# A nanobody against a bacterial pterin dehydratase

The target is 4a-hydroxytetrahydrobiopterin dehydratase from Streptacidiphilus, a member of an enzyme family that helps recycle pterin cofactors.

Target sequence: MMREPLADAAVTQGLASAPGWSREGDSLVAAYKPGRDRVLAFYTALAALEDELNHHATVTILYGSVALRVNTHDAGDRITATDLRFAERVAALAKDLDVPNT

The binder is a 117-residue nanobody, numbered sequentially along its chain rather than by an antibody convention.

Starting sequence: EVQLVESGGGLVQTGGSLRLSCTASGSNPIIYKMGWYRQVPGTQYELVAGINLFGNTKYEDSVKGRFTISRDNAKNTLYLQMNSLKPEDTGMYYCAGKTVLSEGDSWGQGTQVTVSS

Here is the predicted structure of the unmutated complex.
């Protein structure tokens, strides 16, 4: 099923449900600071979520921080509703794990 | 899909202790948040104690200092040690957990705790 790129207003509206996420060009971005002792366990939970959603971000791990960037390859590397749902689910996971944004 | 089964409920006198267990089975997902809820018949469910993947805990005010939540990841088991039990602790106790496989909680069947005076 082809995913449709979202209009700018729809992205802005959808971000209200994904606290800690913002738009950067044609991607949604967020960064988290689980801390060095927790970063591997946090990424393991995040990776399991990515696989369940069949939607994967660019993930950068630097010491105790995790940065995410996501869009939809099949939609010409643009932002779709799938990206907003992903951001919402990651935000909920981080909240449940008490992992703050950077 | 995760299945949760509680055990360890029963009848105990005021001042006594019980240890509840909740064992998770089914698909082997990461359960990143778990908790114990209780219900007195005819009332809403209330969170008694919760624990996340990192071991961060929270407790209802009325049980702080008396109840201890813990988990054994090797056994996929959640525990609630209940000490200094009071009649107002009487109720049905449910284990609930969140995995990445679904947006909602998975719940057990419940185990009855009855504290006599």
């Amino acid at each position: 099923m082809m995913r449709e790129p979202l209009a700018d207003a729809a992205v802005t509206q959808g971000l209200a449900s994904a606290p800690g996420w913002s738009r950067e060009g044609d991607s949604l971005v967020a960064a988290y600071k689980p801390g060095r002792d927790r970063v591997l366990a946090f990424y393991t939970a995040l990776a399991a979520l990515e696989d369940e959603l069949n939607h994967h971000a660019t993930v950068t791990i630097l010491y105790g921080s995790v940065a995410l960037r996501v869009n939809t390859h099949d939609a010409g590397d643009r932002i779709t509703a799938t990206d907003l749902r992903f951001a919402e689910r990651v935000a909920a996971l981080a909240k449940d794990l008490d992992v703050p944004n950077t | 899909e995760v299945q949760l089964v509680e055990s360890g409920g029963g009848l105990v006198q005021t001042g006594g202790s019980l240890r509840l267990s909740c064992t998770a089975s089914g698909s082997n997902p990461i359960i990143y948040k778990m908790g114990w809820y209780r219900q007195v018949p005819g009332t809403q469910y209330e969170l008694v104690a919760g624990i996340n993947l990192f071991g961060n805990t929270k407790y209802e005010d009325s049980v702080k200092g008396r109840f201890t939540i813990s988990r054994d990841n090797a056994k996929n088991t959640l525990y609630l040690q209940m000490n200094s039990l009071k009649p107002e602790d009487t109720g049905m106790y449910y284990c609930a957990g969140k995995t990445v496989l679904s947006e909602g909680d998975s719940w057990g069947q419940g185990t009855q705790v009855t504290v006599s005076s």

The site spans two helical stretches of the target, one running from A41 to E52 and the other including R89, L93, D96 and L97. The target's loop residues R38, D98 and V99 border it. All structures here are predicted, and every binding outcome is computed from them rather than measured. Each step applies one or more swaps to the current lead, the best design so far.

## The helical face

Step 1, I30V/V100T/L101P, gives a far looser predicted hold on the target than the starting design. In the lead, the binder's I30 rests on the target's T44, V100 covers A48 and L49 while its backbone hydrogen-bonds to R89, and L101 lies against E52. The variant has no reliable pose. A polar threonine on a hydrophobic patch and a proline that constrains CDR3 are both plausible liabilities, but neither is tested alone.

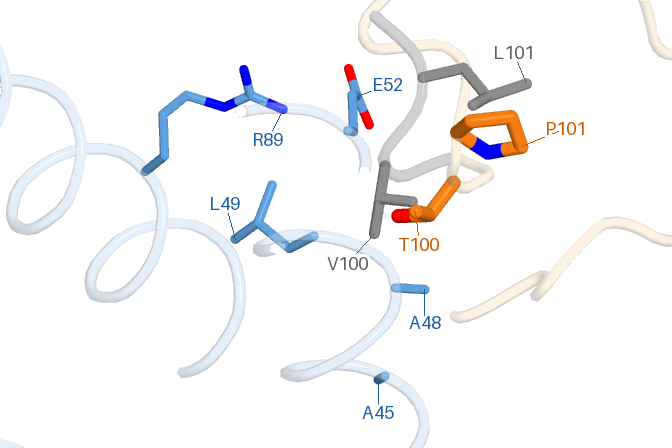
V100T and L101P near the target's A48, L49, E52 and R89, with old side chains in gray, new ones in orange and target residues in blue. Throughout, dashed lines are the polar contacts of just the one model drawn; the discussion ignores those that don't recur across predictions.

Step 2 is N56T/L101P, which the model suggests lowers affinity. The binder's N56 normally hydrogen-bonds to the target's D98, and the shorter threonine may not reach it. Again the pose is uncertain. Proline at 101 is common to both losses, which makes it a suspect without proving it the cause.

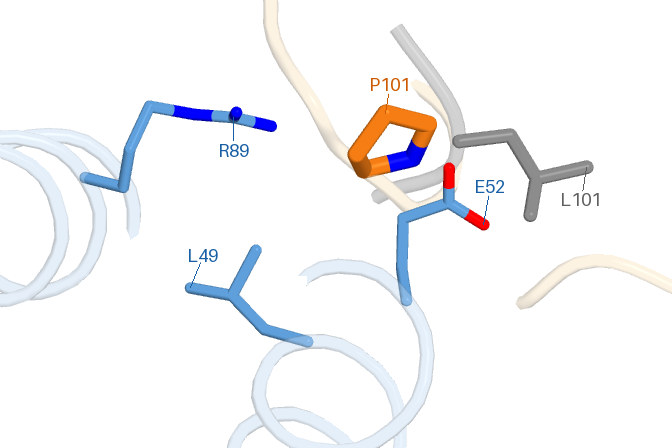
L101P beside the target's L49, E52 and R89.

## The loop-side pocket and the arginine patch

Carrying F54Y in step 3, the modelled complex appears far less stable than the lead. The binder's F54 sits among the target's R38, F42, L97 and V99. Tyrosine adds only a hydroxyl, yet no dependable pose emerges. This largely hydrophobic pocket probably lacks either room or a partner for that group.

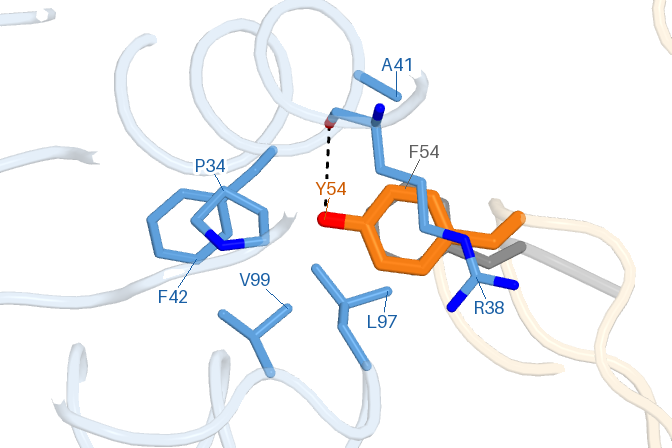
F54Y among the target's R38, A41, F42, L97 and V99.

In step 4, I30V/S102P/E103I leaves a much weaker predicted binder, with no clear placement on the target. The binder's S102 only grazes the target's R89, but E103 forms salt bridges with R85 and R89. Isoleucine cannot replace that charge, although the new proline or the shorter residue at 30 could also be responsible.

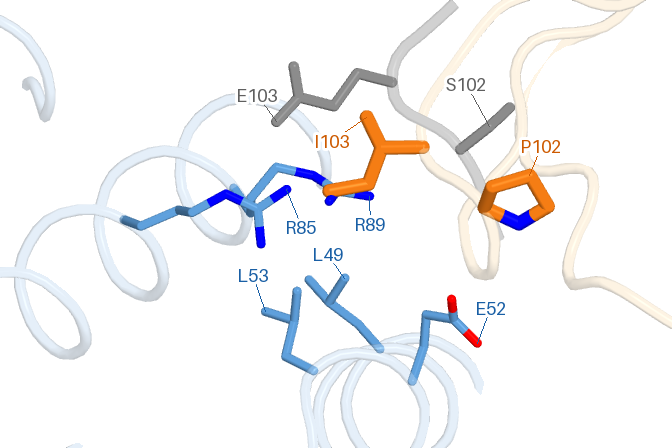
E103I and S102P overlaid on the lead's pose, near the target's E52, R85 and R89.

Step 5, E103D, makes essentially no difference to predicted engagement. Aspartate still lies against the target's R89 and pairs with its charge, while the salt bridge to R85 disappears. That second bridge therefore seems dispensable. The lead keeps its glutamate.

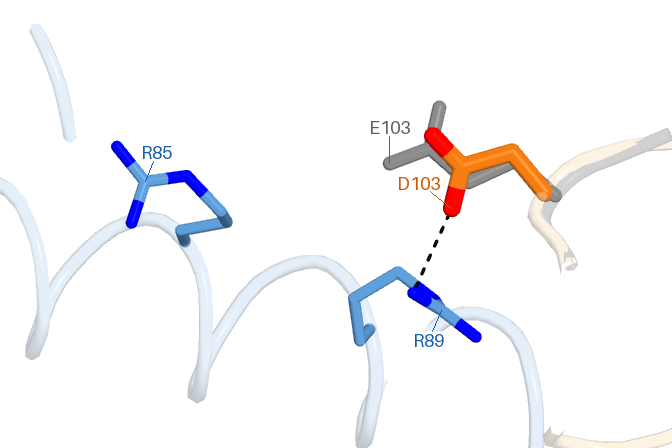
E103D facing the target's R85 and R89.

With F54V in step 6, the computed hold is looser than the lead's. The model cannot place this variant confidently. Valine is hydrophobic but short and branched close to the backbone, so it may leave too much of the pocket between the target's F42 and L97 empty.

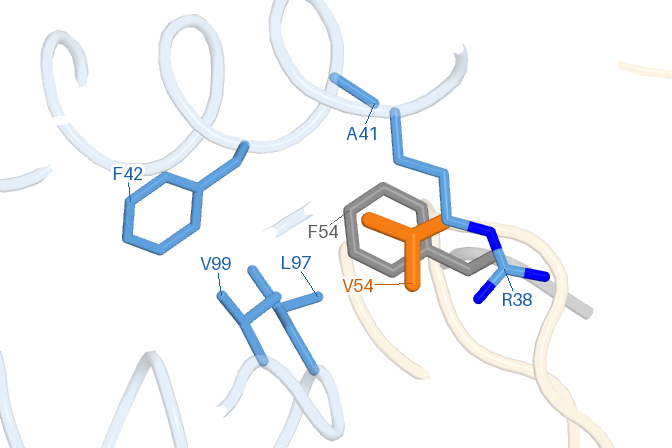
F54V near the target's R38, A41, F42, L97 and V99.

## CDR1 across the helices

Step 7 is I30L/L101A, and the model suggests higher affinity. The binder's residue 30 shifts from the target's T44 to A45, a small nonpolar surface that suits leucine. A101 only brushes E52, so a large hydrophobic group seems unnecessary beside that acid. The binder's Y32 also gains a hydrogen bond to the target's D96. The swaps share the credit, and both pass into the new lead.

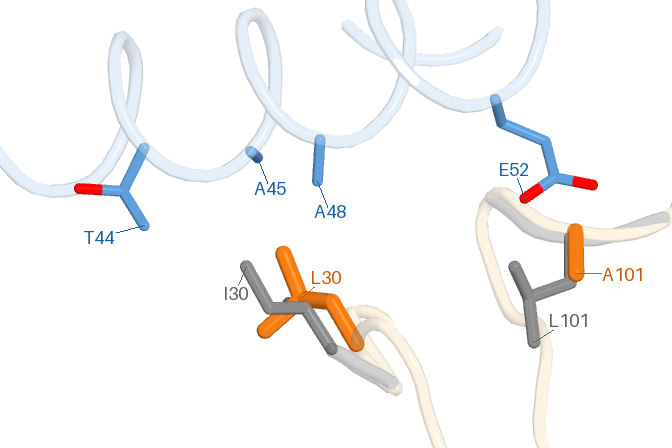
I30L and L101A along the target's T44, A45, A48 and E52.

With Y32F/L53W/V100I in step 8, the predicted complex appears less stable than the current lead. F32 keeps its contact with the target's L93, D96 and L97 but has no hydroxyl to bond to D96. W53 leaves L97 for T44 and A45, and I100 extends its reach to E52 and L93. Meanwhile the backbone of the binder's F54 takes up a hydrogen bond to the target's R38, and N56 loses one. Broader contact need not mean a better fit, and the lead stands.

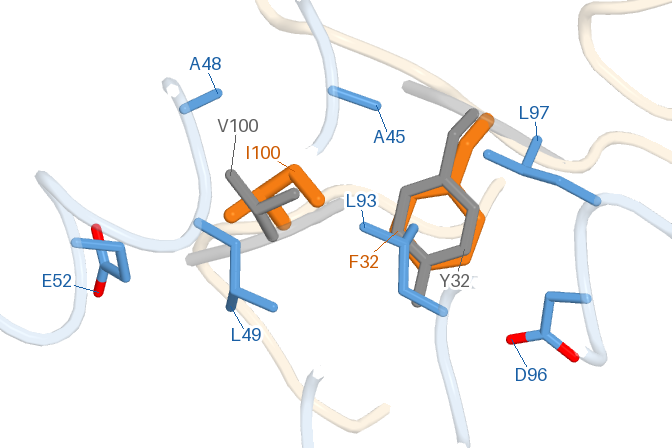
V100I and Y32F against the target's A48, L49, E52, L93, D96 and L97.

Step 9, Y32W/N52K, yields a far weaker predicted binder without a credible pose. The binder's N52 normally hydrogen-bonds to the backbone of the target's D96 and L97, and also to D98. Lysine might look attractive near these acids, but it is unlikely to reproduce the geometry of a short amide. Tryptophan may add crowding at 32.

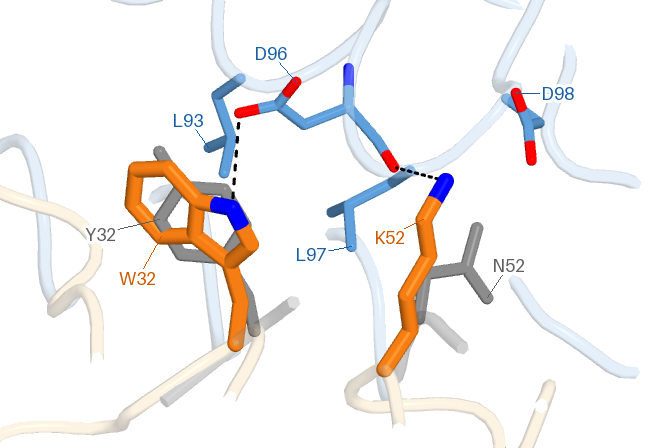
Y32W and N52K beside the target's L93, D96, L97 and D98.

## Around the target's L97

In step 10, F54L brings a large improvement in predicted engagement. Leucine touches the target's R38, A41 and L97, and its backbone hydrogen-bonds to R38. It gives up the ring's contacts with F42 and V99, while the binder also loses the N56 bond to D98 and the E103 bridge to R85. The contacts alone hardly explain the gain. Given the tyrosine and valine results, a reasonable inference is that leucine reaches far enough into the pocket while fitting more easily than a ring. This variant becomes the lead.

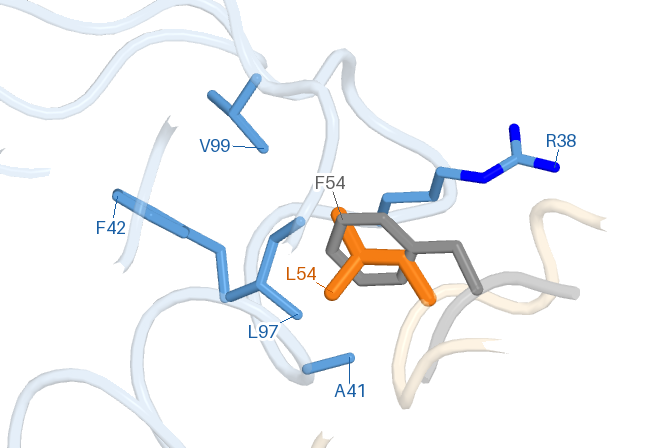
F54L among the target's R38, A41, F42, L97 and V99.

Step 11, P29S/S102V, leaves the modelled hold neither firmer nor looser. Neither binder position has a steady contact in the lead, and the replacements merely skim the target's E52 and R89, respectively. The binder's K98 stays against the target's D96 but loses its salt bridge. These positions appear peripheral, and neither swap is kept.

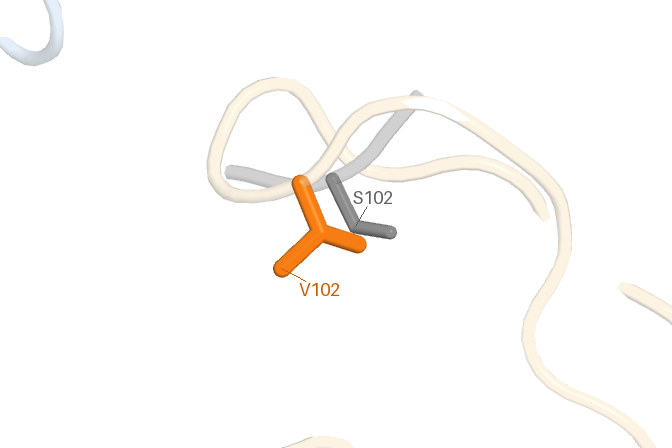
S102V, with no target residue close enough to be drawn.

Step 12 is Y32F/N52W, for which the model suggests much lower affinity and finds no convincing pose. Phenylalanine removes the hydroxyl that bonds to the target's D96. Tryptophan puts a bulky ring where the binder's N52 meets the target's backbone. As in step 9, disruption of that polar network is plausible, though position 32 changes too.

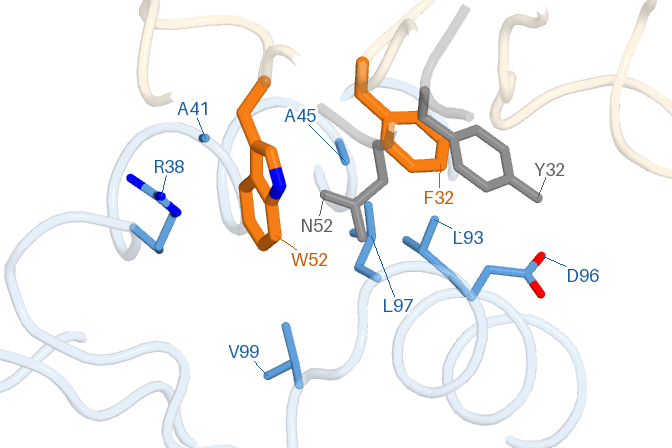
Y32F and N52W near the target's R38, L93, D96, L97 and V99.

Carrying Y32I/T57I/G104A in step 13, the computed complex appears more stable than the lead. I32 keeps the hydrophobic contact with the target's L93 and L97 and lets go of D96, so the tyrosine hydrogen bond is evidently not essential. The binder's L54, K98 and A101 now settle against the target's F42, D96 and E52, respectively. I57 and A104 make no steady contact but could influence loop shape, so I32 cannot take sole credit. All three swaps are carried forward.

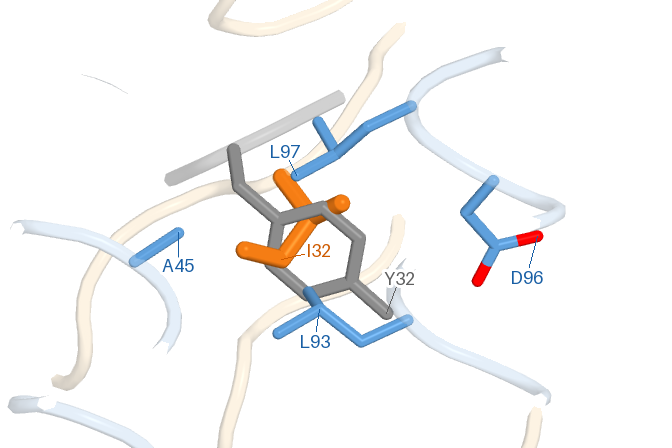
Y32I beside the target's A45, L93, D96 and L97.

## The hydrophobic center and its charged rim

In step 14, L30Q/L54V/A101G leaves a far weaker predicted binder. The lead's L30 lies on the target's A45 and A48, whereas polar Q30 scarcely meets T44 and A48. G101 only grazes E52 and R89, and the binder's I32 slips from L97 toward D96. V54 retains leucine's neighbors and makes a backbone bond to R38, though perhaps with a less snug fit. Thinner hydrophobic contact may explain the loss, which a new salt bridge from E103 to the target's R89 does not offset.

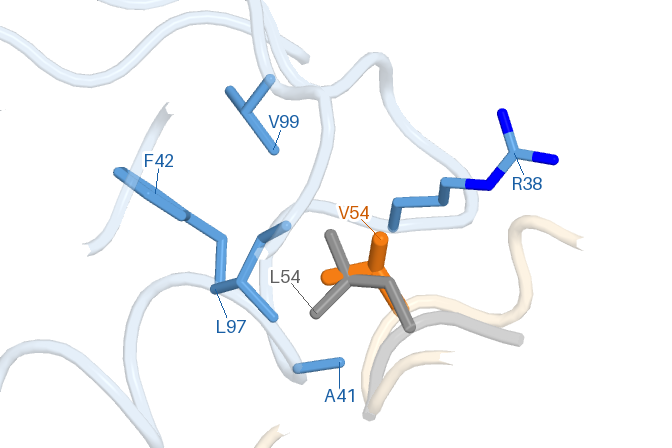
L54V among the target's R38, A41, F42, L97 and V99.

Step 15, I32R/E103R, causes a large loss of predicted engagement. R32 gains a salt bridge to the target's D96 but leaves L97, and both new arginines lie close to the target's positively charged R89. Repulsion is a likely cause. The binder's V100 and A101 pick up contacts, but L30 loses the target's A45 and N56 loses its bond to the L97 backbone.

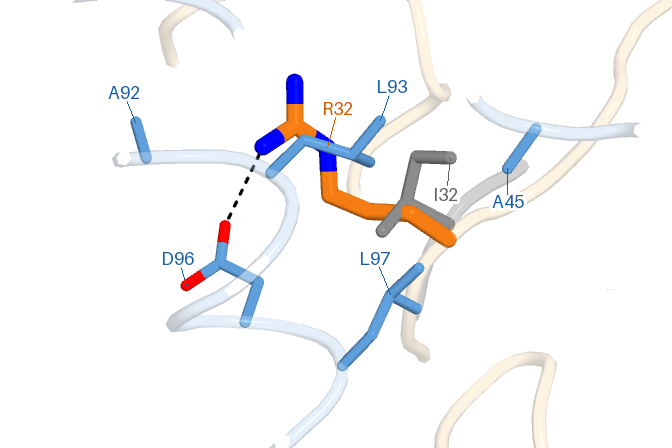
I32R near the target's A45, L93, D96 and L97.

With I32Y/A101S in step 16, the predicted hold is looser. Y32 restores the hydrogen bond to the target's D96 and S101 makes one to E52, while the binder's K98 no longer nestles against D96. Exposed hydrogen bonds must compete with water and may add little. The result is consistent with a preference for isoleucine at 32, without isolating it.

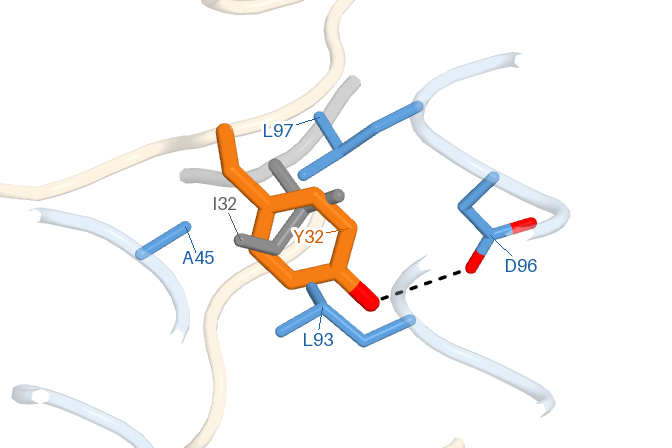
I32Y beside the target's A45, L93, D96 and L97.

## The polar edge from D96 to D98

Step 17 is N52Y/N56K, and the model suggests a steep fall in affinity. In the lead, both binder asparagines hydrogen-bond to the target's backbone, with N52 also reaching D98 and N56 reaching R38. The variant cannot be placed with confidence. Tyrosine is probably too large for this network, and lysine would bring positive charge toward R38.

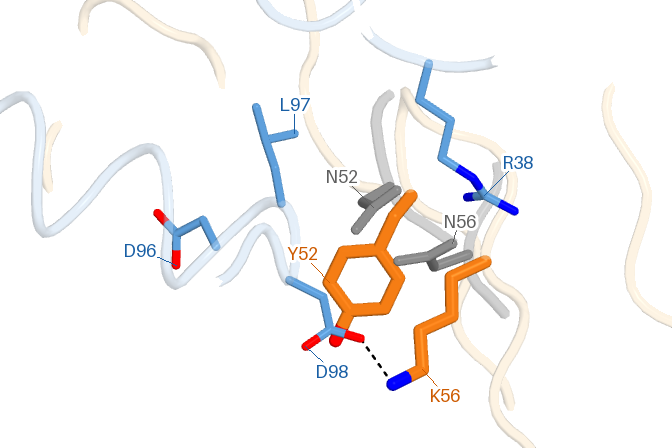
N52Y and N56K near the target's R38, D96, L97 and D98.

Carrying L30Y/K33F in step 18, the modelled complex appears far less stable. The binder's K33 forms a salt bridge with the target's D96, whereas F33 finds no lasting contact. Y30 trades A45 for T44, I32 loses L97, and N56 loses its bonds to R38 and the L97 backbone. Removing the charge pair likely contributes, but the larger ring at 30 may also displace the binder.

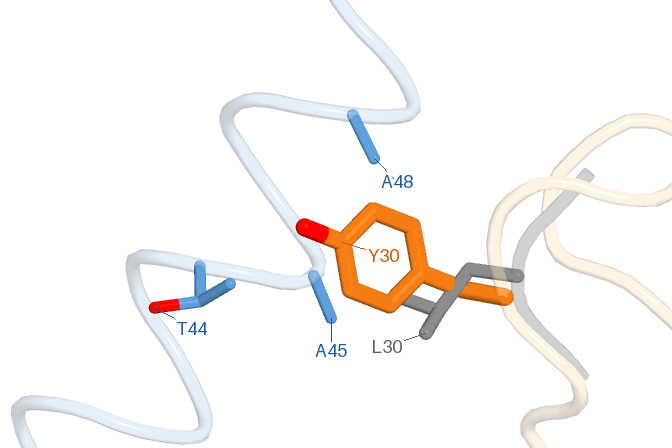
L30Y over the target's T44, A45 and A48.

In step 19, I32Y/N52L/D105P leaves a much weaker predicted binder. Y32 again bonds to the target's D96, and P105 stays clear of the interface. L52 still touches L97 but, although close to asparagine in size, cannot make its side-chain hydrogen bonds. The binder's L54 also loses the target's F42, N56 loses the L97 backbone, and K58 loses its salt bridge to D98. This suggests that polarity matters at 52, although the other swaps may contribute.

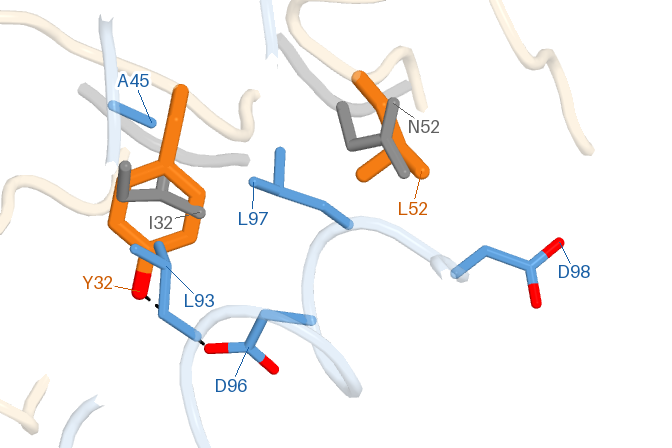
I32Y and N52L beside the target's L93, D96, L97 and D98.

## What the site asks of a binder

The best design is the lead from step 13. It carries I30L/Y32I/F54L/T57I/L101A/G104A, has a confidently modelled interface, and is predicted to bind far better than the start.

Final sequence: EVQLVESGGGLVQTGGSLRLSCTASGSNPLIIKMGWYRQVPGTQYELVAGINLLGNIKYEDSVKGRFTISRDNAKNTLYLQMNSLKPEDTGMYYCAGKTVASEADSWGQGTQVTVSS

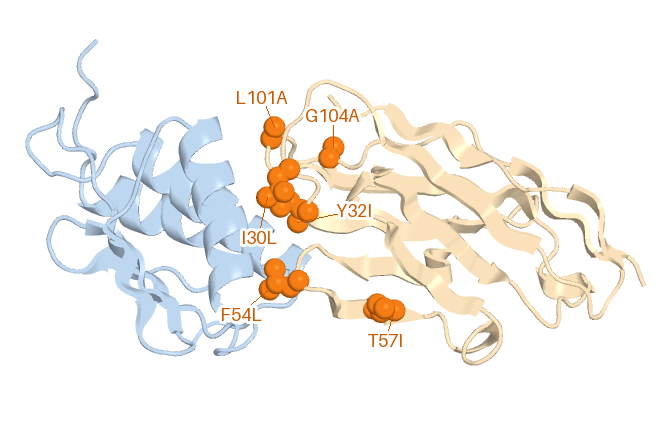
The whole final complex, with the target in pale blue, the binder in pale orange and side chains that differ from the start as orange spheres.

The predictions favor medium-sized aliphatic side chains on the target's hydrophobic surfaces. The clearest case is the binder's L54, set among the target's R38, A41, F42 and L97, where single swaps place leucine above phenylalanine, and both tyrosine and valine below it. Support is less direct for L30 on the target's A45 and A48, I32 on L93 and L97, and a small A101 beside E52. The binder's V100 covers A48 and L49 and bonds to R89 through its backbone.

Around this core, the predictions favor keeping the polar contacts. The binder's N52 and N56 hydrogen-bond to the target's backbone around L97, K33 and K98 pair with D96, and K58 pairs with D98. Either acid appears to serve at 103, next to the target's R89.

Judging from combined swaps, the changes to avoid are replacing N52, removing the charge of K33, placing arginines near the target's R89, and introducing proline at 101 or 102. In these models, an extra hydrogen bond or a larger side chain is no guarantee of tighter binding.